# Designing a minibinder for the PpiC domain of SurA

The target is the PpiC domain of the chaperone SurA from Alcanivorax borkumensis.

Target sequence: VTQYHVRHVLIKADALTSAEQAQQRAIRLHDEVAAGKRQFKETAAEFSDDPGSARNGGELGWVNKGEMVPEFEQVMLNTPVGELSPVFESQFGWHFLRVDD

Starting binder sequence: SEFFRTPEGREARRLVLRMARKILRALKRRDPKAGGYIFKLMMLAGKYPLSAELVLSLLEELEKHAGDDISAREGIEAAKAVARRKIAENRQ

Co-folded model of the target and the binder:
Amino acid sequence: VTQYHVRHVLIKADALTSAEQAQQRAIRLHDEVAAGKRQFKETAAEFSDDPGSARNGGELGWVNKGEMVPEFEQVMLNTPVGELSPVFESQFGWHFLRVDD
Amino acid sequence: SEFFRTPEGREARRLVLRMARKILRALKRRDPKAGGYIFKLMMLAGKYPLSAELVLSLLEELEKHAGDDISAREGIEAAKAVARRKIAENRQ
Repeated sequence: VTQYHVRHVLIKADALTSAEQAQQRAIRLHDEVAAGKRQFKETAAEFSDDPGSARNGGELGWVNKGEMVPEFEQVMLNTPVGELSPVFESQFGWHFLRVDD
Repeated sequence: SEFFRTPEGREARRLVLRMARKILRALKRRDPKAGGYIFKLMMLAGKYPLSAELVLSLLEELEKHAGDDISAREGIEAAKAVARRKIAENRQ
């Protein structure tokens, strides 16, 4: 199977939030999801800075190899189905993802 | 520019156009996940040194078909802001 059903949360720096603060926010949210204190889909809806996917629980749909920048794809391919990825950076900000299927 | 005439540039253009057509079909079907596909387009466009003007023109066309899909409209606006910033940077 060469397609991956992916959800993500994106946390961005902006004029009021430094890159370090954005990273720490992403880590805090990631750890709360990993601990079961928040659900992934609700975390995306409330906190993700990707407006296209946030309201649908971070849903990116089915992702083919080659569709994402290398750092995203590397994490996606190394994250077992159902598991939460580590926090990672792309040109867009700080992410964590889950492969649902 | 000259990039899109290289083999790499032609392939990158082909992939971006294919993703844009996928998004267009999703918008026309009223697929509630269409907004998430916009981020995939941004990822693909960020992977290659493509014309920000091309990306912006594709987003403007997709916007005509977003209707009342709030996620798609907001995703498109965010992507357009990125493309416009890139265009402004290239003119400095």

All structures and binding effects described here are predicted by computation, and none is measured.

## Helix 2 and the edge of helix 4

What does G36L do in the binder's helix 2? The mutant ranks far lower than the starting design, which remains the baseline. Gly36 makes a backbone-to-backbone hydrogen bond with target Gly52, and with leucine no reliable complex emerges. Such a close approach probably leaves no room for a side chain.

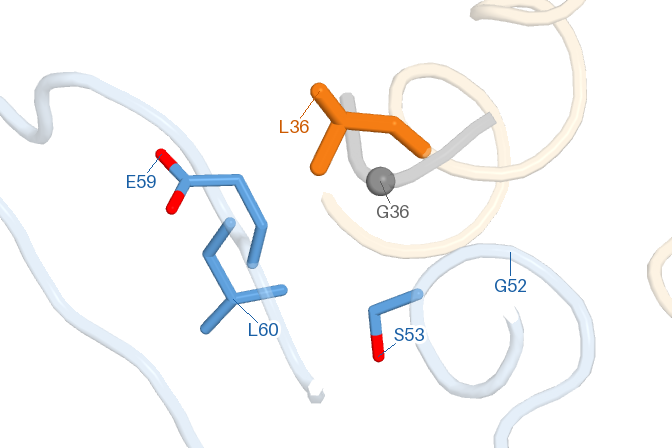
G36L beside target Gly52, Ser53, Glu59 and Leu60, with the old residue gray, the new one orange and target residues blue. In every panel, a dashed line is a polar contact in that particular model; a bond that most other predictions lack is treated as absent in the text.

How does K33S fare? It ranks about the same and is not kept. Lys33 rests against target Glu59, whereas serine only grazes Glu59 and Asn56, and binder Tyr37 leaves target Leu60. Neither packing contact seems essential.

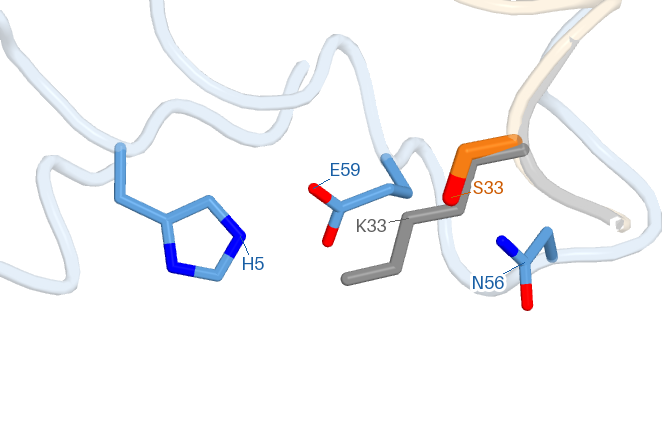
K33S with target His5, Asn56 and Glu59.

Does I70V, in helix 4, make a difference? Predicted binding is essentially unchanged, so the baseline stays. Both side chains merely brush target Arg55, which may be why losing a carbon matters little.

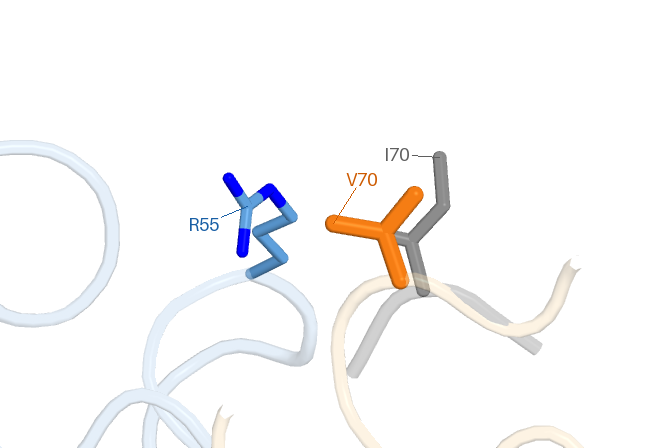
I70V next to target Arg55.

What about M42F, back in helix 2? This step underperforms in silico. Both residues lie against target Phe92, but binder Tyr37 loses target Leu60 and binder Phe39 loses target Leu10. The rigid ring may shift how the helix sits.

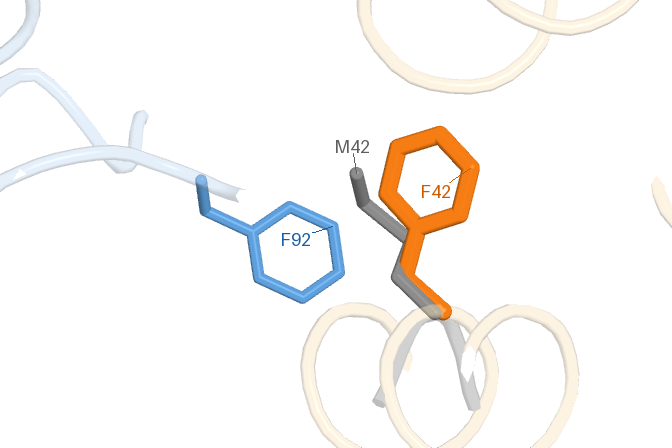
M42F next to target Phe92.

What happens with K40A/E74D? The pair ranks higher and becomes the baseline. Ala40 keeps contact with target Met68 but gives up lysine's packing against Leu60 and its hydrogen bonds to the Leu60 and Trp62 backbones. Asp74, in helix 4, still meets target Pro51, here without glutamate's salt bridge to Arg55. Binder Lys22 now bonds to target Trp62 and Glu67, perhaps compensating, while Gly36 loses its hydrogen bond. Neither mutation can be credited alone.

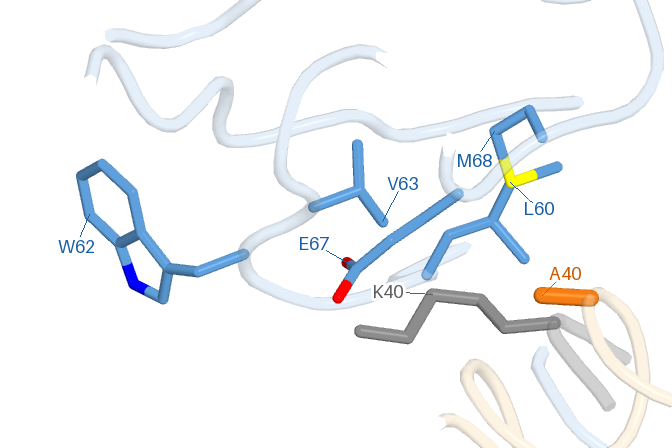
K40A among target Leu60, Trp62, Val63, Glu67 and Met68.

## Helix 1 and the contact faces of helices 2 and 4

Does V16I, in helix 1, matter? It gives a better predicted binder and is carried forward. Neither residue holds a lasting contact with the target, so the effect is presumably indirect. Binder Met43 and Leu44 gain contact with target Met68 and Glu67 respectively, while binder Phe39 loses target Phe92 and His95. These shifts do not clearly explain the gain.

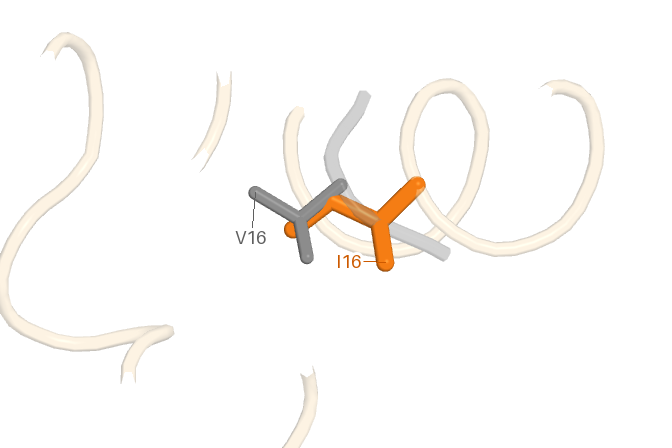
V16I, with no target residue near enough to draw.

How does the binder respond to G36W/F39L? It underperforms severely in silico, with no dependable placement on the target. Gly36 lies near target Gly52, Ser53, Glu59 and Leu60, and Phe39 nestles against target His8, Leu10, Asp50 and Leu60. Crowding by tryptophan would echo G36L, though losing the Phe39 ring may also contribute.

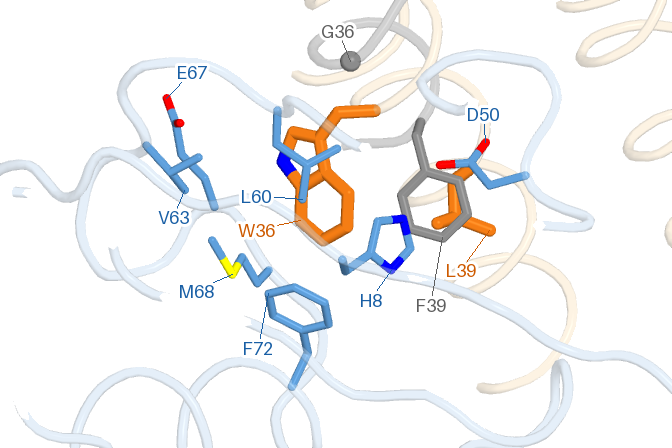
G36W/F39L with target residues including His8, Asp50, Leu60 and Met68.

And G36S/S71I? This pair ranks far lower, and the complex cannot be modelled reliably. Binder Gly36 and Ser71 both sit by target Gly52. Even serine may be too large at position 36, but the branched Ile71 could equally be responsible.

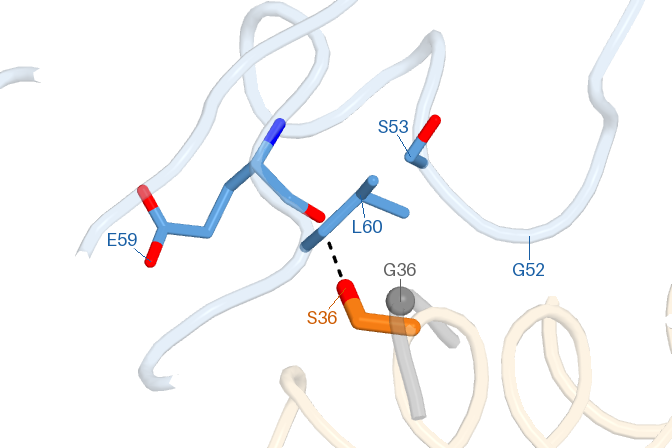
G36S beside target Gly52, Ser53, Glu59 and Leu60.

What comes of M19R/K47D? The modelled interaction gets weaker. Arg19 keeps methionine's contact with target Glu67 and adds a salt bridge, but binder Arg18 loses its own bridge to that residue. Asp47 trades lysine's hydrogen bond to the target Gly66 backbone for one to Gln91, touches Val69 and comes close to Glu71. Repulsion between the two acids is a plausible cost, though this step does not isolate it.

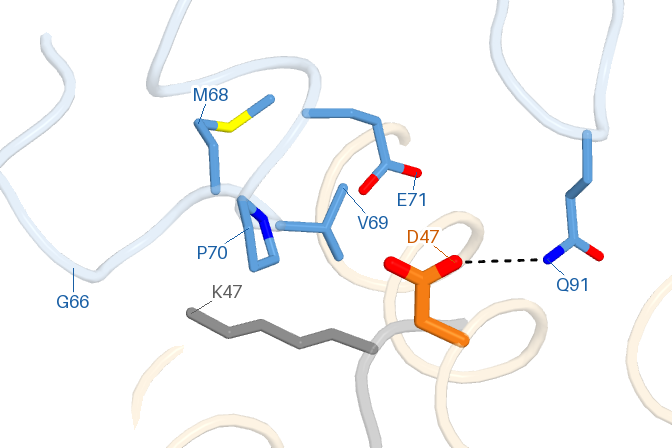
K47D with target residues including Gly66, Val69, Glu71 and Gln91.

Where does M43I/S71E land? It is a much poorer predicted binder. Met43 reaches a hydrophobic cluster of target Met68, Val69, Phe72 and Phe92, while the shorter, branched isoleucine reaches only Val69 and Phe92. Glu71 exchanges serine's contact with target Gly52 for hydrogen bonds to the Arg55 and Asn56 backbones. The new bonds apparently cannot offset poorer filling of the cluster, extra bulk at 71, or both.

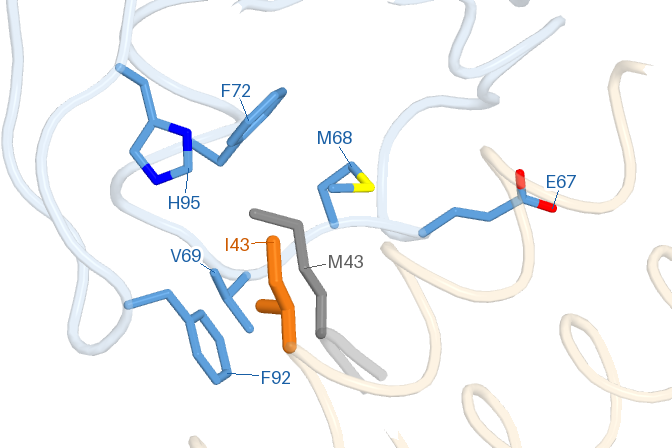
M43I with target residues including Met68, Val69, Phe72 and Phe92.

What is the effect of L44D? The mutant is predicted to bind more weakly. Leu44 leans on target Glu67, whereas aspartate finds no stable partner. A short, negative side chain probably suits this acidic neighbour poorly.

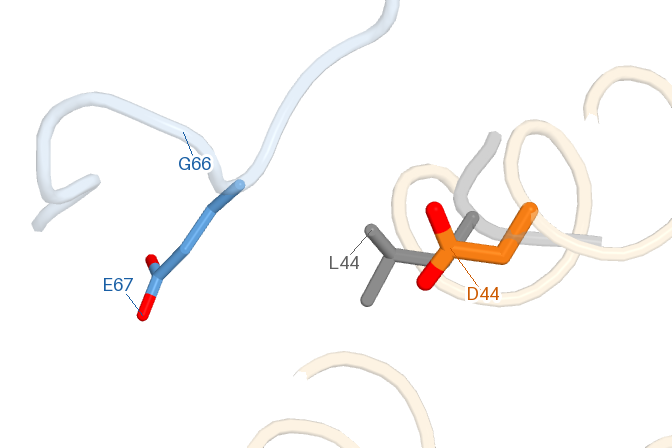
L44D near target Gly66 and Glu67.

How does G75Y play out in helix 4? It ranks far lower than the baseline. Glycine only skims target Pro51 and Gly52, while tyrosine presses on both and hydrogen-bonds to Asp50. However, binder Ser71 loses target Gly52, and Asp74 loses target Pro51 and the Arg55 salt bridge it has in the current baseline. Despite added contacts elsewhere, the ring seems to wedge its neighbours away.

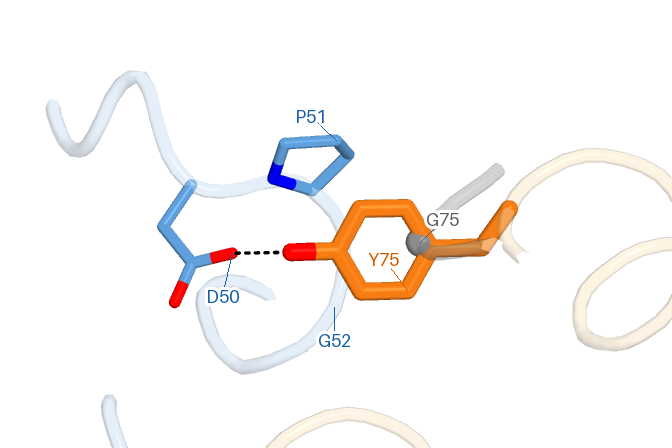
G75Y beside target Asp50, Pro51 and Gly52.

## Helix 2 and the periphery

What does A40R bring? It outperforms the baseline in silico and replaces it. Alanine meets only target Met68. Arginine also lies along Leu60 and Val63, hydrogen-bonds to the Leu60 and Trp62 backbones and forms a salt bridge with Glu67, as binder Lys22 gives up its bonds there. The original lysine lacks the Val63 contact and the salt bridge, so the benefit may come from arginine's reach and broad hydrogen-bonding tip more than from charge alone.

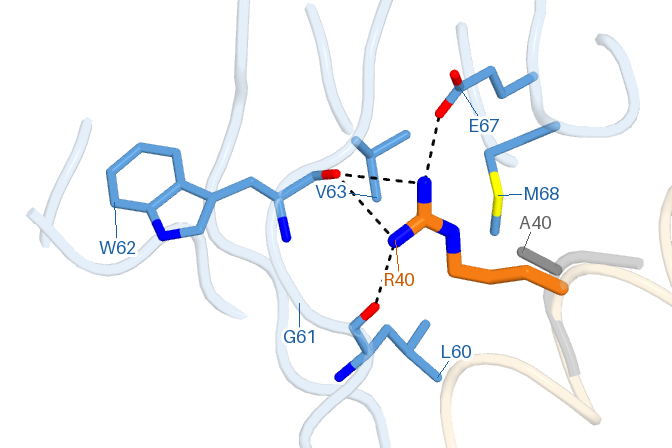
A40R with target residues including Leu60, Trp62, Val63, Glu67 and Met68.

Does M42L change the ranking? It comes out about level, and Met42 is retained. Leucine preserves the contact with target Phe92, although binder Val82 loses its own. Position 42 seems to accept an aliphatic replacement more readily than the earlier aromatic one.

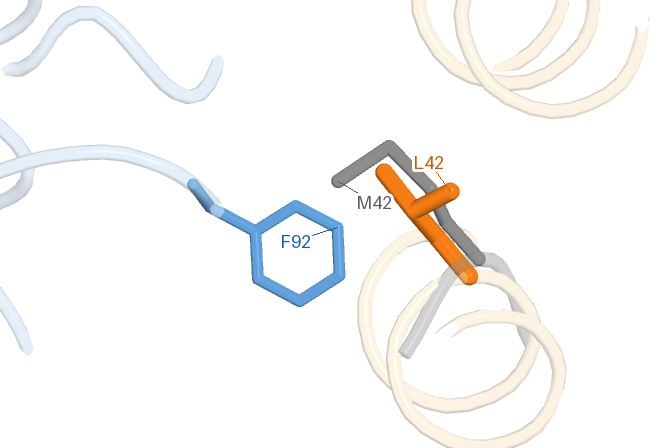
M42L next to target Phe92.

What follows from K33R/G35Q? The modelled interaction gets much weaker. Arg33 has a looser hold than lysine on target Glu59. Gln35 settles against target Gly52, which glycine only brushes, and binder Ser71 loses its place there. Since K33S is tolerated, crowding by glutamine is the likelier cause, but the two mutations are not tested separately.

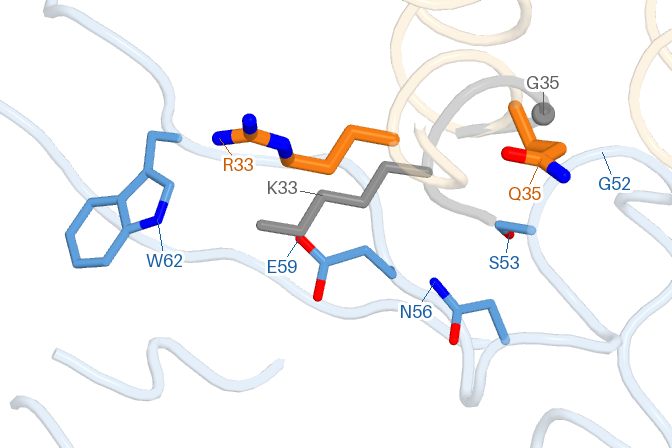
K33R/G35Q with target Gly52, Ser53, Asn56, Glu59 and Trp62.

What does L50E/A79G do in helices 3 and 4? Predicted binding holds roughly steady, and the pair is not adopted. Neither position consistently touches the target before or after, which fits the lack of effect.

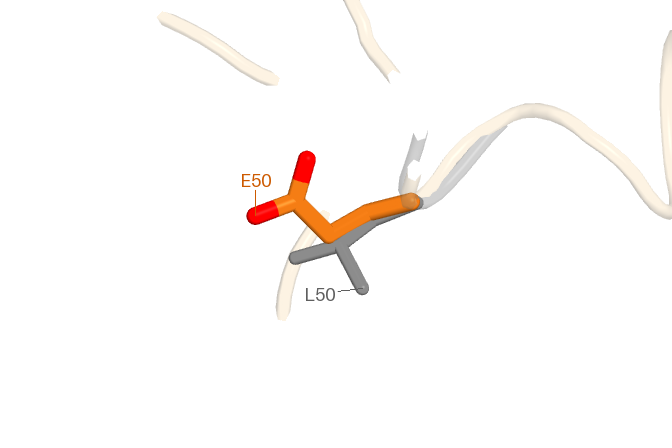
L50E, with no target residue close enough to show.

## The whole interface

The best design carries V16I/K40R/E74D relative to the start, with position 40 reached by way of alanine. It ranks far higher than the starting design, and its interface is predicted with confidence.

Final binder sequence: SEFFRTPEGREARRLILRMARKILRALKRRDPKAGGYIFRLMMLAGKYPLSAELVLSLLEELEKHAGDDISARDGIEAAKAVARRKIAENRQ

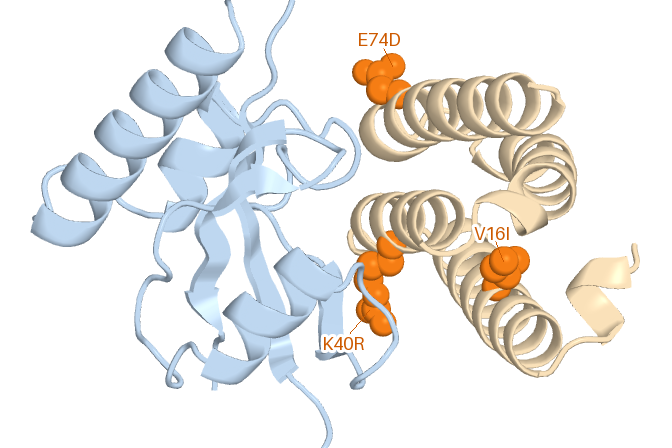
The final complex, with the target pale blue, the binder pale orange and side chains that differ from the start as orange spheres.

What does this target want from a binder? The predictions favor an interface carried by helix 2. An aromatic Phe39 sits against target His8, Asp50 and Leu60, and a long, flexible Met43 fills the cluster of target Met68, Val69, Phe72 and Phe92, although neither binder residue is mutated alone. Position 40 does best with arginine, which links the target backbone to Glu67. Methionine or leucine suits position 42, leucine suits 44, and Lys47 offers hydrogen bonds to the target backbone.

Around target Pro51 and Gly52, the predictions favor small binder residues: glycine at 35, 36 and 75, with Ser71 and Asp74 alongside. They argue against bulk there, most clearly at 36 and 75, and against phenylalanine at 42. Acidic side chains are best avoided at 44 and probably 47, which lie near target Glu67 and Glu71.